# Side-chain changes in a minibinder against a TRM112-like protein

The target is the multifunctional methyltransferase subunit TRM112-like protein from Protostomia.

Target sequence: MRLFTHNILTSRVLKSVKVGYPLGIKATKVEITPAEFEATQTAKFIPKIEWSVLKSAAEQIGANHVGQLPDEIPSEYETNEEFLRLAHKALLELDVIEGALVCPETGREFPISDGIPNMLVNEGE

Starting binder sequence: QLSPNQILNELKARFDAEAADHFEKVIGAAIQRALEFIYQKIKSPKELRRIFREFTDHIIKEFQ

Here is the predicted structure of the unmutated complex.
């Protein structure tokens, strides 16, 4: 599971959950899977993601994987290729292969196996 | 029974129809529905991972 996916998933699939965002994340296996960098595409992502959530998720899975993300989106980020390449690596190349997503309200864990979050819920959840 | 590629095409079509109205609001729900659909239809873990990645790549491409 890439952190782009983490940034947009919620635990609202659970009936008792009102907000369910951001999800906690645990990682036992992480990979870097190369993806083609497109500066214009990456720049279009930046305003559509929750930057603080991305930074926190990268820290929760181990900050050594992608270098240090800045606390805030820099001014004029659209022409800042160094920033855009860092964001691209964090969003699309960092991949949690094994771990779990954690509901922030209930503590319910959703396993990540083979890079896929299993968010199926049983009846009565 | 649908093939993995037929399942992928169905997921793309459902996402594209929803995204026409409320792109940012519907992305999270669309991924969660896609997970439910692929887990029902695809039994191979290797094909599950491929289809999920290709579907999320399609979403990423539509973020423009």
């Amino acid at each position: 599971m890439r952190l782009f996916t983490h940034n947009i998933l919620t635990s609202r699939v659970l009936k008792s959950v009102k907000v369910g965002y951001p999800l906690g994340i645990k990682a036992t296996k992480v990979e870097i899977t190369p993806a083609e960098f497109e500066a214009t595409q990456t720049a279009k992502f930046i305003p559509k993601i929750e930057w603080s959530v991305l930074k926190s998720a990268a820290e929760q899975i181990g900050a050594n994987h992608v270098g240090q993300l800045p606390d805030e989106i820099p001014s004029e980020y659209e022409t800042n290729e160094e920033f855009l390449r860092l964001a691209h690596k964090a969003l699309l190349e960092l991949d949690v292969i094994e771990g779990a997503l954690v509901c922030p309200e209930t503590g319910r864990e959703f396993p990540i196996s083979d890079g896929i979050p299993n968010m199926l819920v049983n009846e009565g959840e | 029974q649908l093939s993995p590629n037929q399942i992928l095409n169905e997921l793309k079509a459902r996402f594209d129809a929803e995204a026409a109205d409320h792109f940012e609001k519907v992305i999270g729900a669309a991924i969660q529905r896609a997970l439910e659909f692929i887990y029902q239809k695809i039994k191979s873990p290797k094909e599950l991972r491929r289809i999920f990645r290709e579907f999320t790549d399609h979403i990423i491409k539509e973020f423009q």

All structures and binding effects here come from computed models of the complex, not from measurements.

## 1. F23P and F52L

With F23P in binder helix 2 and F52L in helix 3, predicted binding is unchanged. Binder Phe52 rests on target Ile116 and Pro117, whereas the smaller leucine only grazes Ile116. Proline loses the faint contact of binder Phe23 with target Lys48. A paired change can hide opposing effects, so neither mutation can be judged alone. The starting sequence remains the working design.

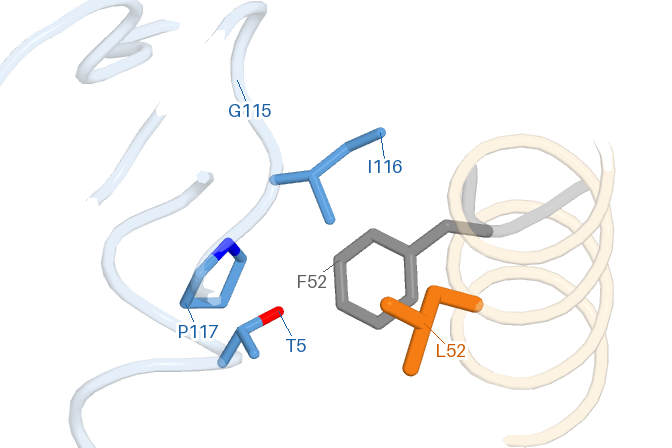
F52L with target Thr5, Gly115, Ile116 and Pro117; in close-ups the old side chain is gray, the new one orange and target residues blue. These views use one predicted model apiece and draw its polar contacts as dashes; only those that persist from model to model count as bonds in the text.

## 2. Q32V

Q32V, in helix 2, leaves predicted affinity about the same. Binder Gln32 lies against target Leu9 and hydrogen-bonds to the backbone of Thr10. Valine cannot form that bond and only brushes target Leu9, Val13 and Met119, which suggests the bond is dispensable. The mutation is not kept.

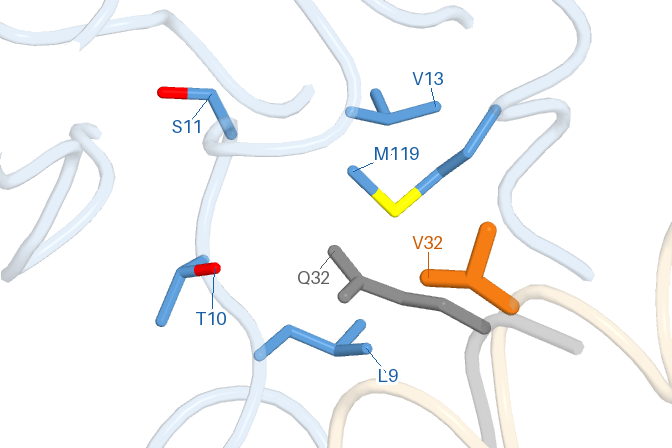
Q32V with target Leu9, Thr10, Ser11, Val13 and Met119.

## 3. F63Y

Predicted binding is unchanged by F63Y, at the end of helix 3. Both rings sit against target Phe4, Phe45 and Lys48. Tyrosine adds a hydrogen bond to the backbone of that lysine, perhaps only repaying the cost of taking its hydroxyl out of water. Phenylalanine stays.

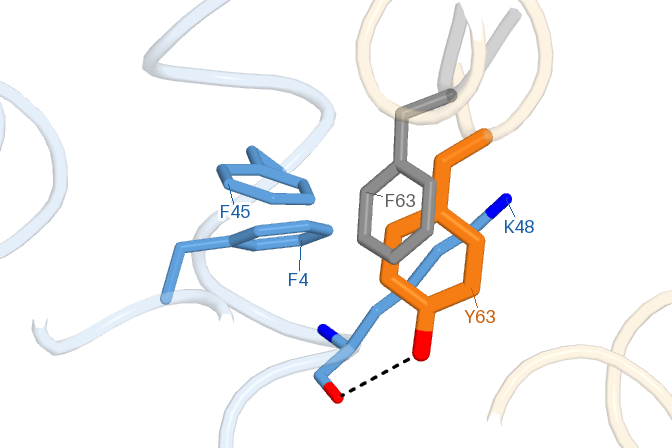
F63Y beside target Phe4, Phe45 and Lys48.

## 4. E36D and R53V

Combining E36D in helix 2 with R53V in helix 3 decreases predicted affinity. Beforehand, binder Glu36 touches target Leu120, while binder Arg53 forms a salt bridge with target Asp95 and meets Thr33 and the like-charged Arg2. Shorter side chains may forfeit these contacts, but the mutant cannot be placed reliably on the target, and neither mutation can be singled out. Both are dropped.

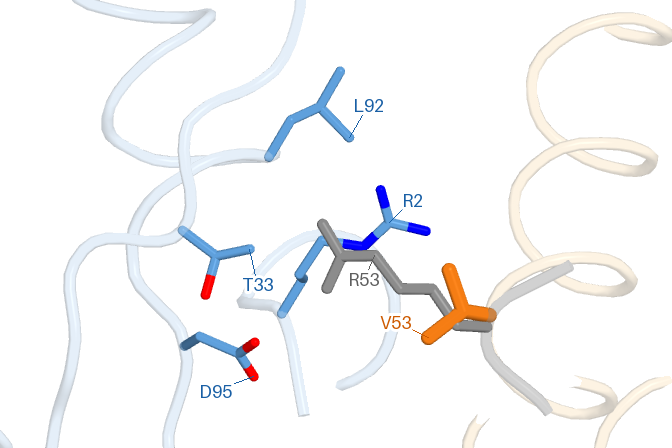
R53V with target Arg2, Thr33, Leu92 and Asp95.

## 5. R49F and I60D

Predicted binding is reduced by R49F and I60D, both in helix 3. In the working design, Arg49 lies against target Asp114 and Ile116, and binder Ile60 nestles among target Phe4, Phe45 and Leu92. Removing a positive charge beside an aspartate could be costly, as could pushing a carboxylate into a hydrophobic patch. The modelled arrangement is too uncertain to show the new contacts, and the pair is set aside.

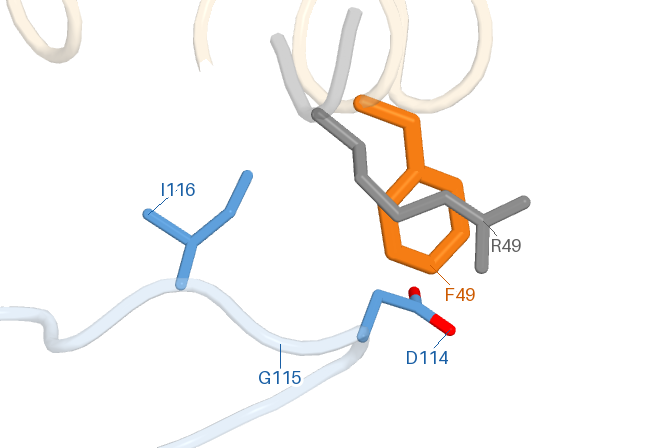
R49F, laid onto the earlier design's pose, with target Asp114, Gly115 and Ile116.

## 6. I31M

The helix 2 mutation I31M makes no appreciable difference to predicted affinity. Methionine covers target Ile8 and Leu9 as isoleucine does, so this patch seems to accept either a branched or a flexible hydrophobic chain. The working design retains Ile31.

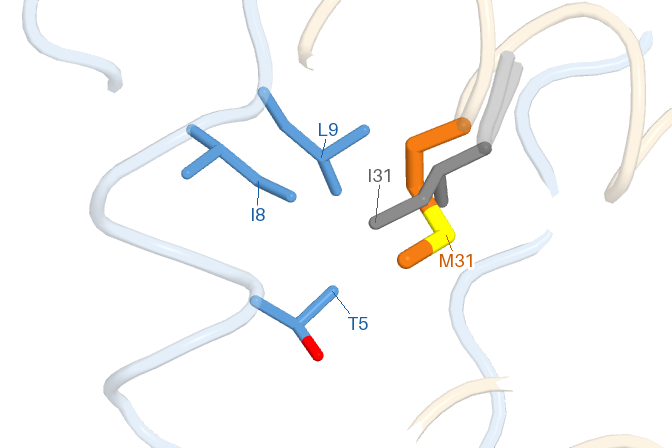
I31M with target Thr5, Ile8 and Leu9.

## 7. Q32N

Predicted binding holds steady with Q32N. One methylene shorter than glutamine, asparagine meets target Val13 and gives up both Leu9 and the hydrogen bond to Thr10. As with valine, losing the original contacts appears to cost little. The mutation is not carried forward.

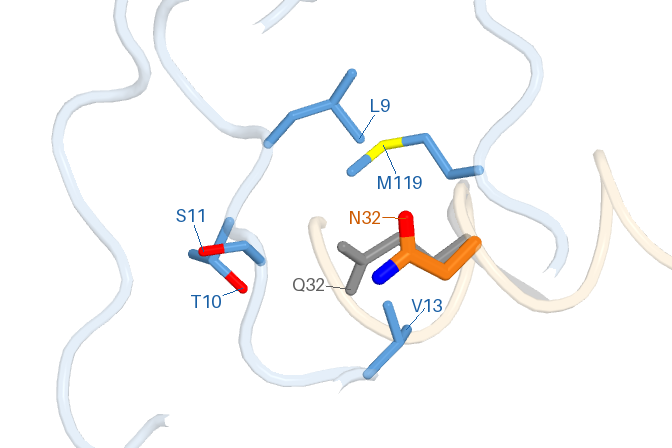
Q32N with target Leu9, Thr10, Ser11, Val13 and Met119.

## 8. L48K

Predicted affinity increases greatly with L48K, in helix 3. Leucine and lysine alike only skim target Ile116, so direct contact does not explain the gain. Elsewhere, binder Leu35, Tyr39 and Pro45 gain contacts with target Leu9, Pro117 and Asp114, respectively, while binder Gln32 and Phe52 lose some. Lysine may suit this peripheral position better and let the helices settle differently. This mutant becomes the working design.

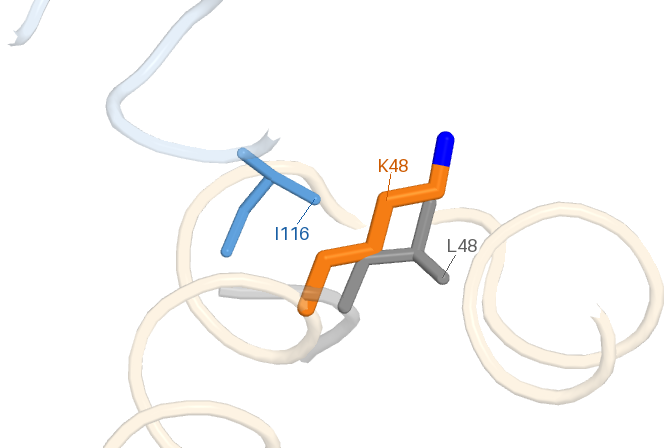
L48K beside target Ile116.

## 9. I31M

On the new background, I31M again leaves predicted binding unchanged. Methionine keeps target Ile8 and Leu9 and now also reaches Thr5. Other contacts come and go, including a lost hydrogen bond between binder Thr56 and target Arg2. The extra reach brings no net benefit, and isoleucine stays.

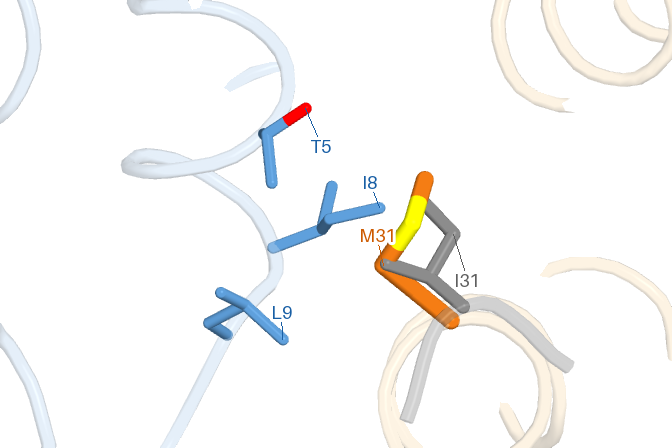
I31M among target Thr5, Ile8 and Leu9.

## 10. F23P

With F23P alone, predicted binding is greatly improved. Neither residue has a stable contact with the target, so the effect is presumably indirect: proline restricts the backbone and may alter how helix 2 sits. At the binder's C-terminal end, Phe63 gains a backbone hydrogen bond to target Lys48 and binder Gln64 meets target Gln41, though two backbone bonds to Gln41 disappear, as does a salt bridge from binder Glu24 to target Lys48.

In the first mutant, F52L may have masked this benefit, or the benefit may require L48K. F23P joins the working design.

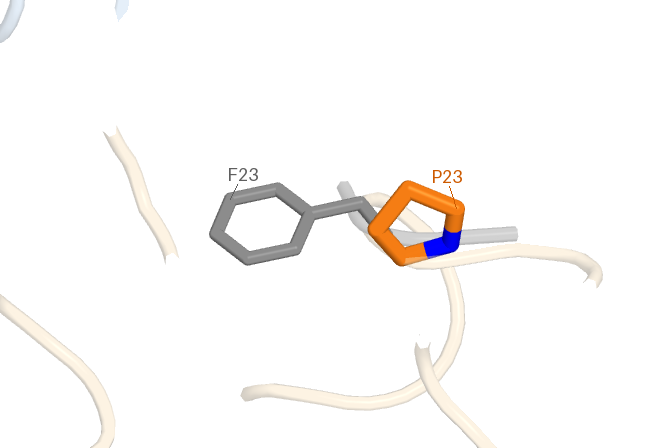
F23P, with no target residue close enough to be drawn.

## 11. F63E

F63E yields about the same predicted affinity. Glutamate loses the ring's packing against target Phe4 and Lys48, but keeps Phe45 and the backbone hydrogen bond, and adds a salt bridge to that lysine. Charge pairing plausibly makes up for the lost hydrophobic surface. The mutation is not adopted.

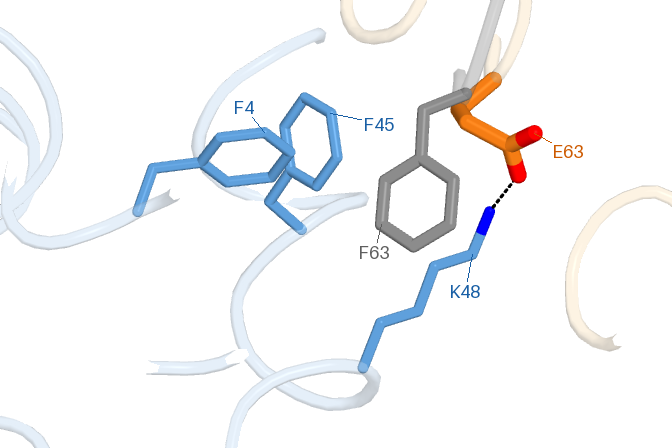
F63E with target Phe4, Phe45 and Lys48.

## 12. K61L

Predicted binding is unaffected by K61L, in helix 3. Either side chain makes only glancing contact with target Gln41, so leucine probably finds little surface to bury against. The binder keeps Lys61.

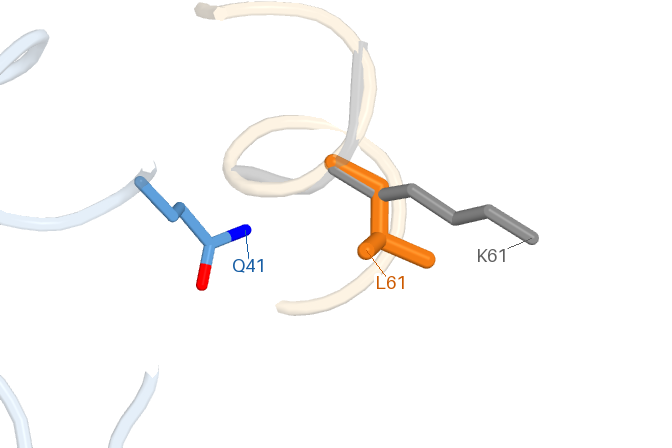
K61L beside target Gln41.

## 13. I27V

I27V, in helix 2, leaves predicted affinity level. Valine is one carbon smaller yet still rests on target Ile8, suggesting that isoleucine's full length is unnecessary. The working design stays as it is.

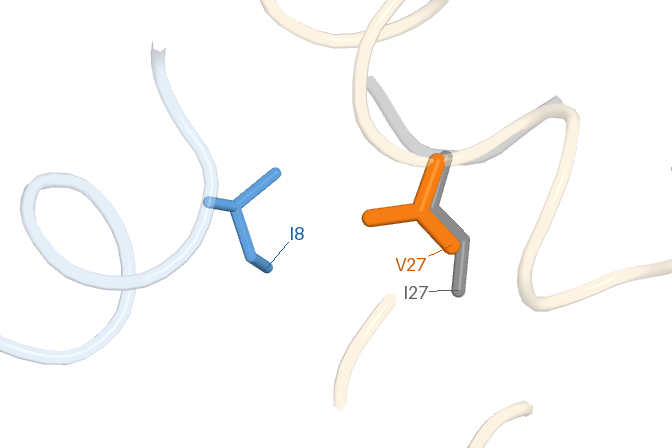
I27V beside target Ile8.

## 14. P45L

For P45L, in helix 3, predicted binding is unchanged. Binder Pro45 sits against target Asp114, while leucine only brushes Ser113 and Asp114. Binder Arg49 gains a salt bridge to the same aspartate, which may offset the looser packing. Proline is retained.

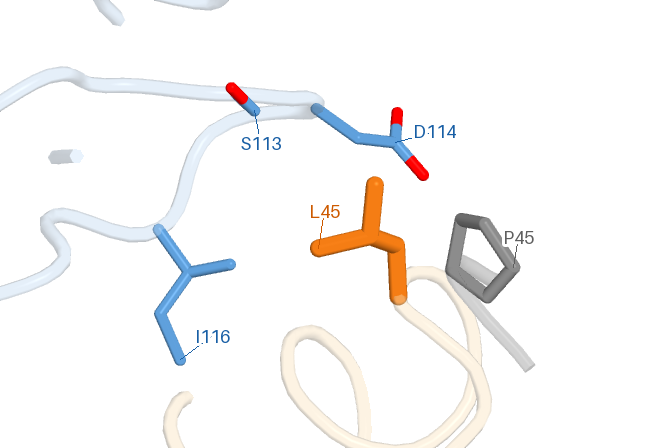
P45L with target Ser113, Asp114 and Ile116.

## 15. I27A and Y39H

Together, the helix 2 mutations I27A and Y39H increase predicted affinity. Alanine keeps only a trace of the contact with target Ile8. Binder Tyr39 lies along target Ile116, Pro117, Asn118 and Leu120 and hydrogen-bonds to the Ile116 backbone. The smaller histidine bonds to the Pro117 backbone instead, still resting on Asn118 and Leu120. Meanwhile, binder Arg49 switches its salt bridge from target Glu31 to Asp114.

A compact polar ring may suit this target loop, but neither mutation is tested alone. Both enter the working design.

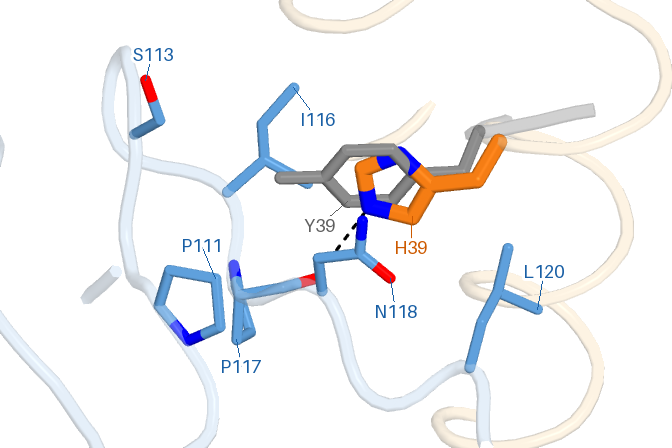
Y39H with target Pro111, Ser113, Ile116, Pro117, Asn118 and Leu120.

## 16. F37I

Predicted affinity stays about the same with F37I. Neither side chain at this helix 2 position engages the target consistently, which probably explains why the ring can be exchanged for a branched chain. The mutation is not kept.

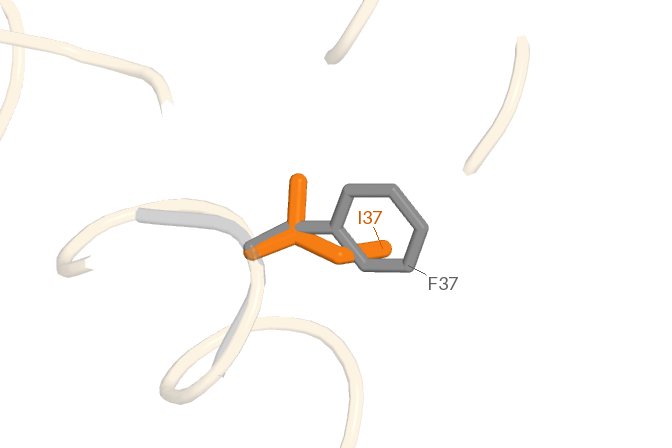
F37I, with no target residue near enough to appear.

## 17. E62A

E62A, in helix 3, has no clear effect on predicted binding. Despite their opposite charges, binder Glu62 hardly meets target Lys48, and alanine is similarly marginal. There seems to be no strong ion pair to lose. Glutamate remains.

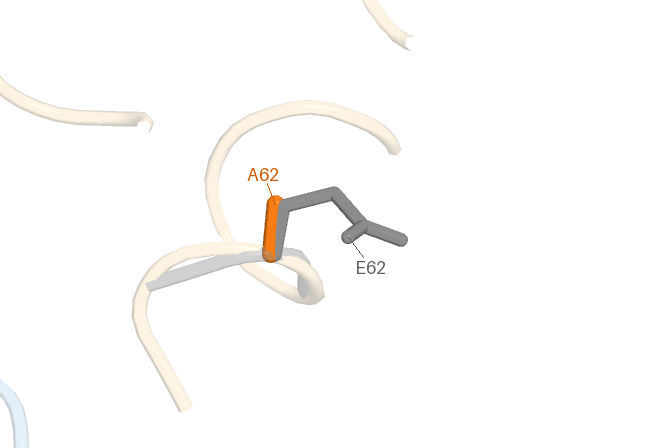
E62A, with no target residue within drawing range.

## 18. F52I

Predicted affinity decreases with F52I. The ring of binder Phe52 lies on target Ile116 and Pro117, whereas isoleucine makes no lasting target contact. Binder Lys48 and Arg49 now meet Ile116, but the hydrogen bond from binder Thr56 to target Arg2 is among the losses. Leucine also made little contact here, so reach and shape appear to matter beyond hydrophobicity. Phenylalanine stays.

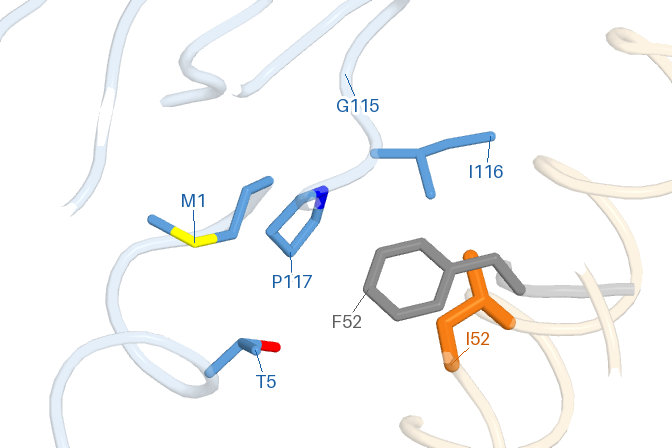
F52I with target Met1, Thr5, Gly115, Ile116 and Pro117.

## 19. P45K and F63A

With P45K and F63A in helix 3, predicted binding is reduced. Lysine turns proline's now faint contact with target Asp114 into a salt bridge, but binder Arg49 loses its own bridge there. Alanine preserves the backbone hydrogen bond to target Lys48 while giving up packing against Phe4, Phe45 and Lys48. Unlike glutamate, it offers no charge in exchange. That is a plausible cause, although the mutations are not separated. Neither is kept.

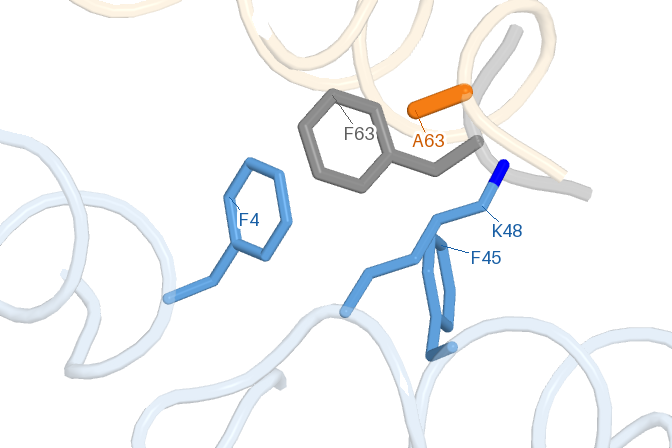
F63A with target Phe4, Phe45 and Lys48.

## What the target wants from a binder

The best design overall carries F23P, I27A, Y39H and L48K. Its modelled interface is confident, and its predicted binding is greatly improved over the start.

Final binder sequence: QLSPNQILNELKARFDAEAADHPEKVAGAAIQRALEFIHQKIKSPKEKRRIFREFTDHIIKEFQ

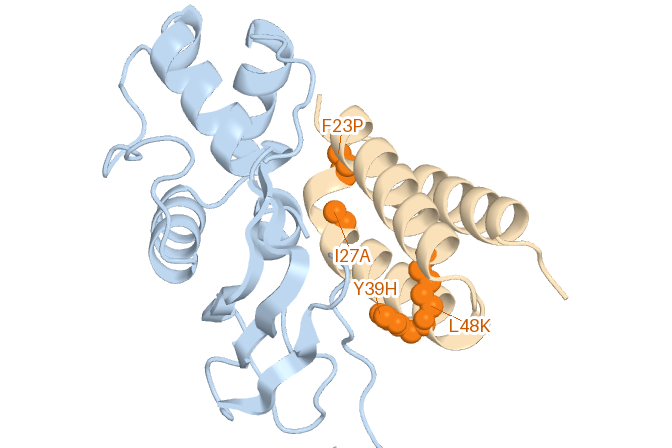
The whole final complex, with the target pale blue, the binder pale orange and side chains that differ from the start as orange spheres.

The predictions favor hydrophobic cover for the target's helices. Binder Ile31 covers target Thr5, Ile8 and Leu9, with methionine an accepted substitute. Binder Ile59, Ile60 and Phe63 share the patch formed by target Phe4, Phe45 and Leu92. Position 63 accepts an aromatic ring or a glutamate that pairs with target Lys48.

Along the target loop from Asp114 to Leu120, the favored binder offers an aromatic Phe52, an aliphatic Leu35, a hydrogen-bonding His39 (tested only with Ala27) and a positive Arg49. Binder Thr56 and Asp57 supply polar partners for target Arg2, although neither is varied.

The largest predicted gains come from binder Pro23 and Lys48, which have little or no target contact, so positions outside the central interface deserve attention. The predictions argue against isoleucine at binder position 52. Less certainly, since each comes from a double mutant, they also disfavor shortening binder Glu36 and Arg53, placing aspartate at 60 with phenylalanine at 49, and trimming 63 to alanine with lysine at 45.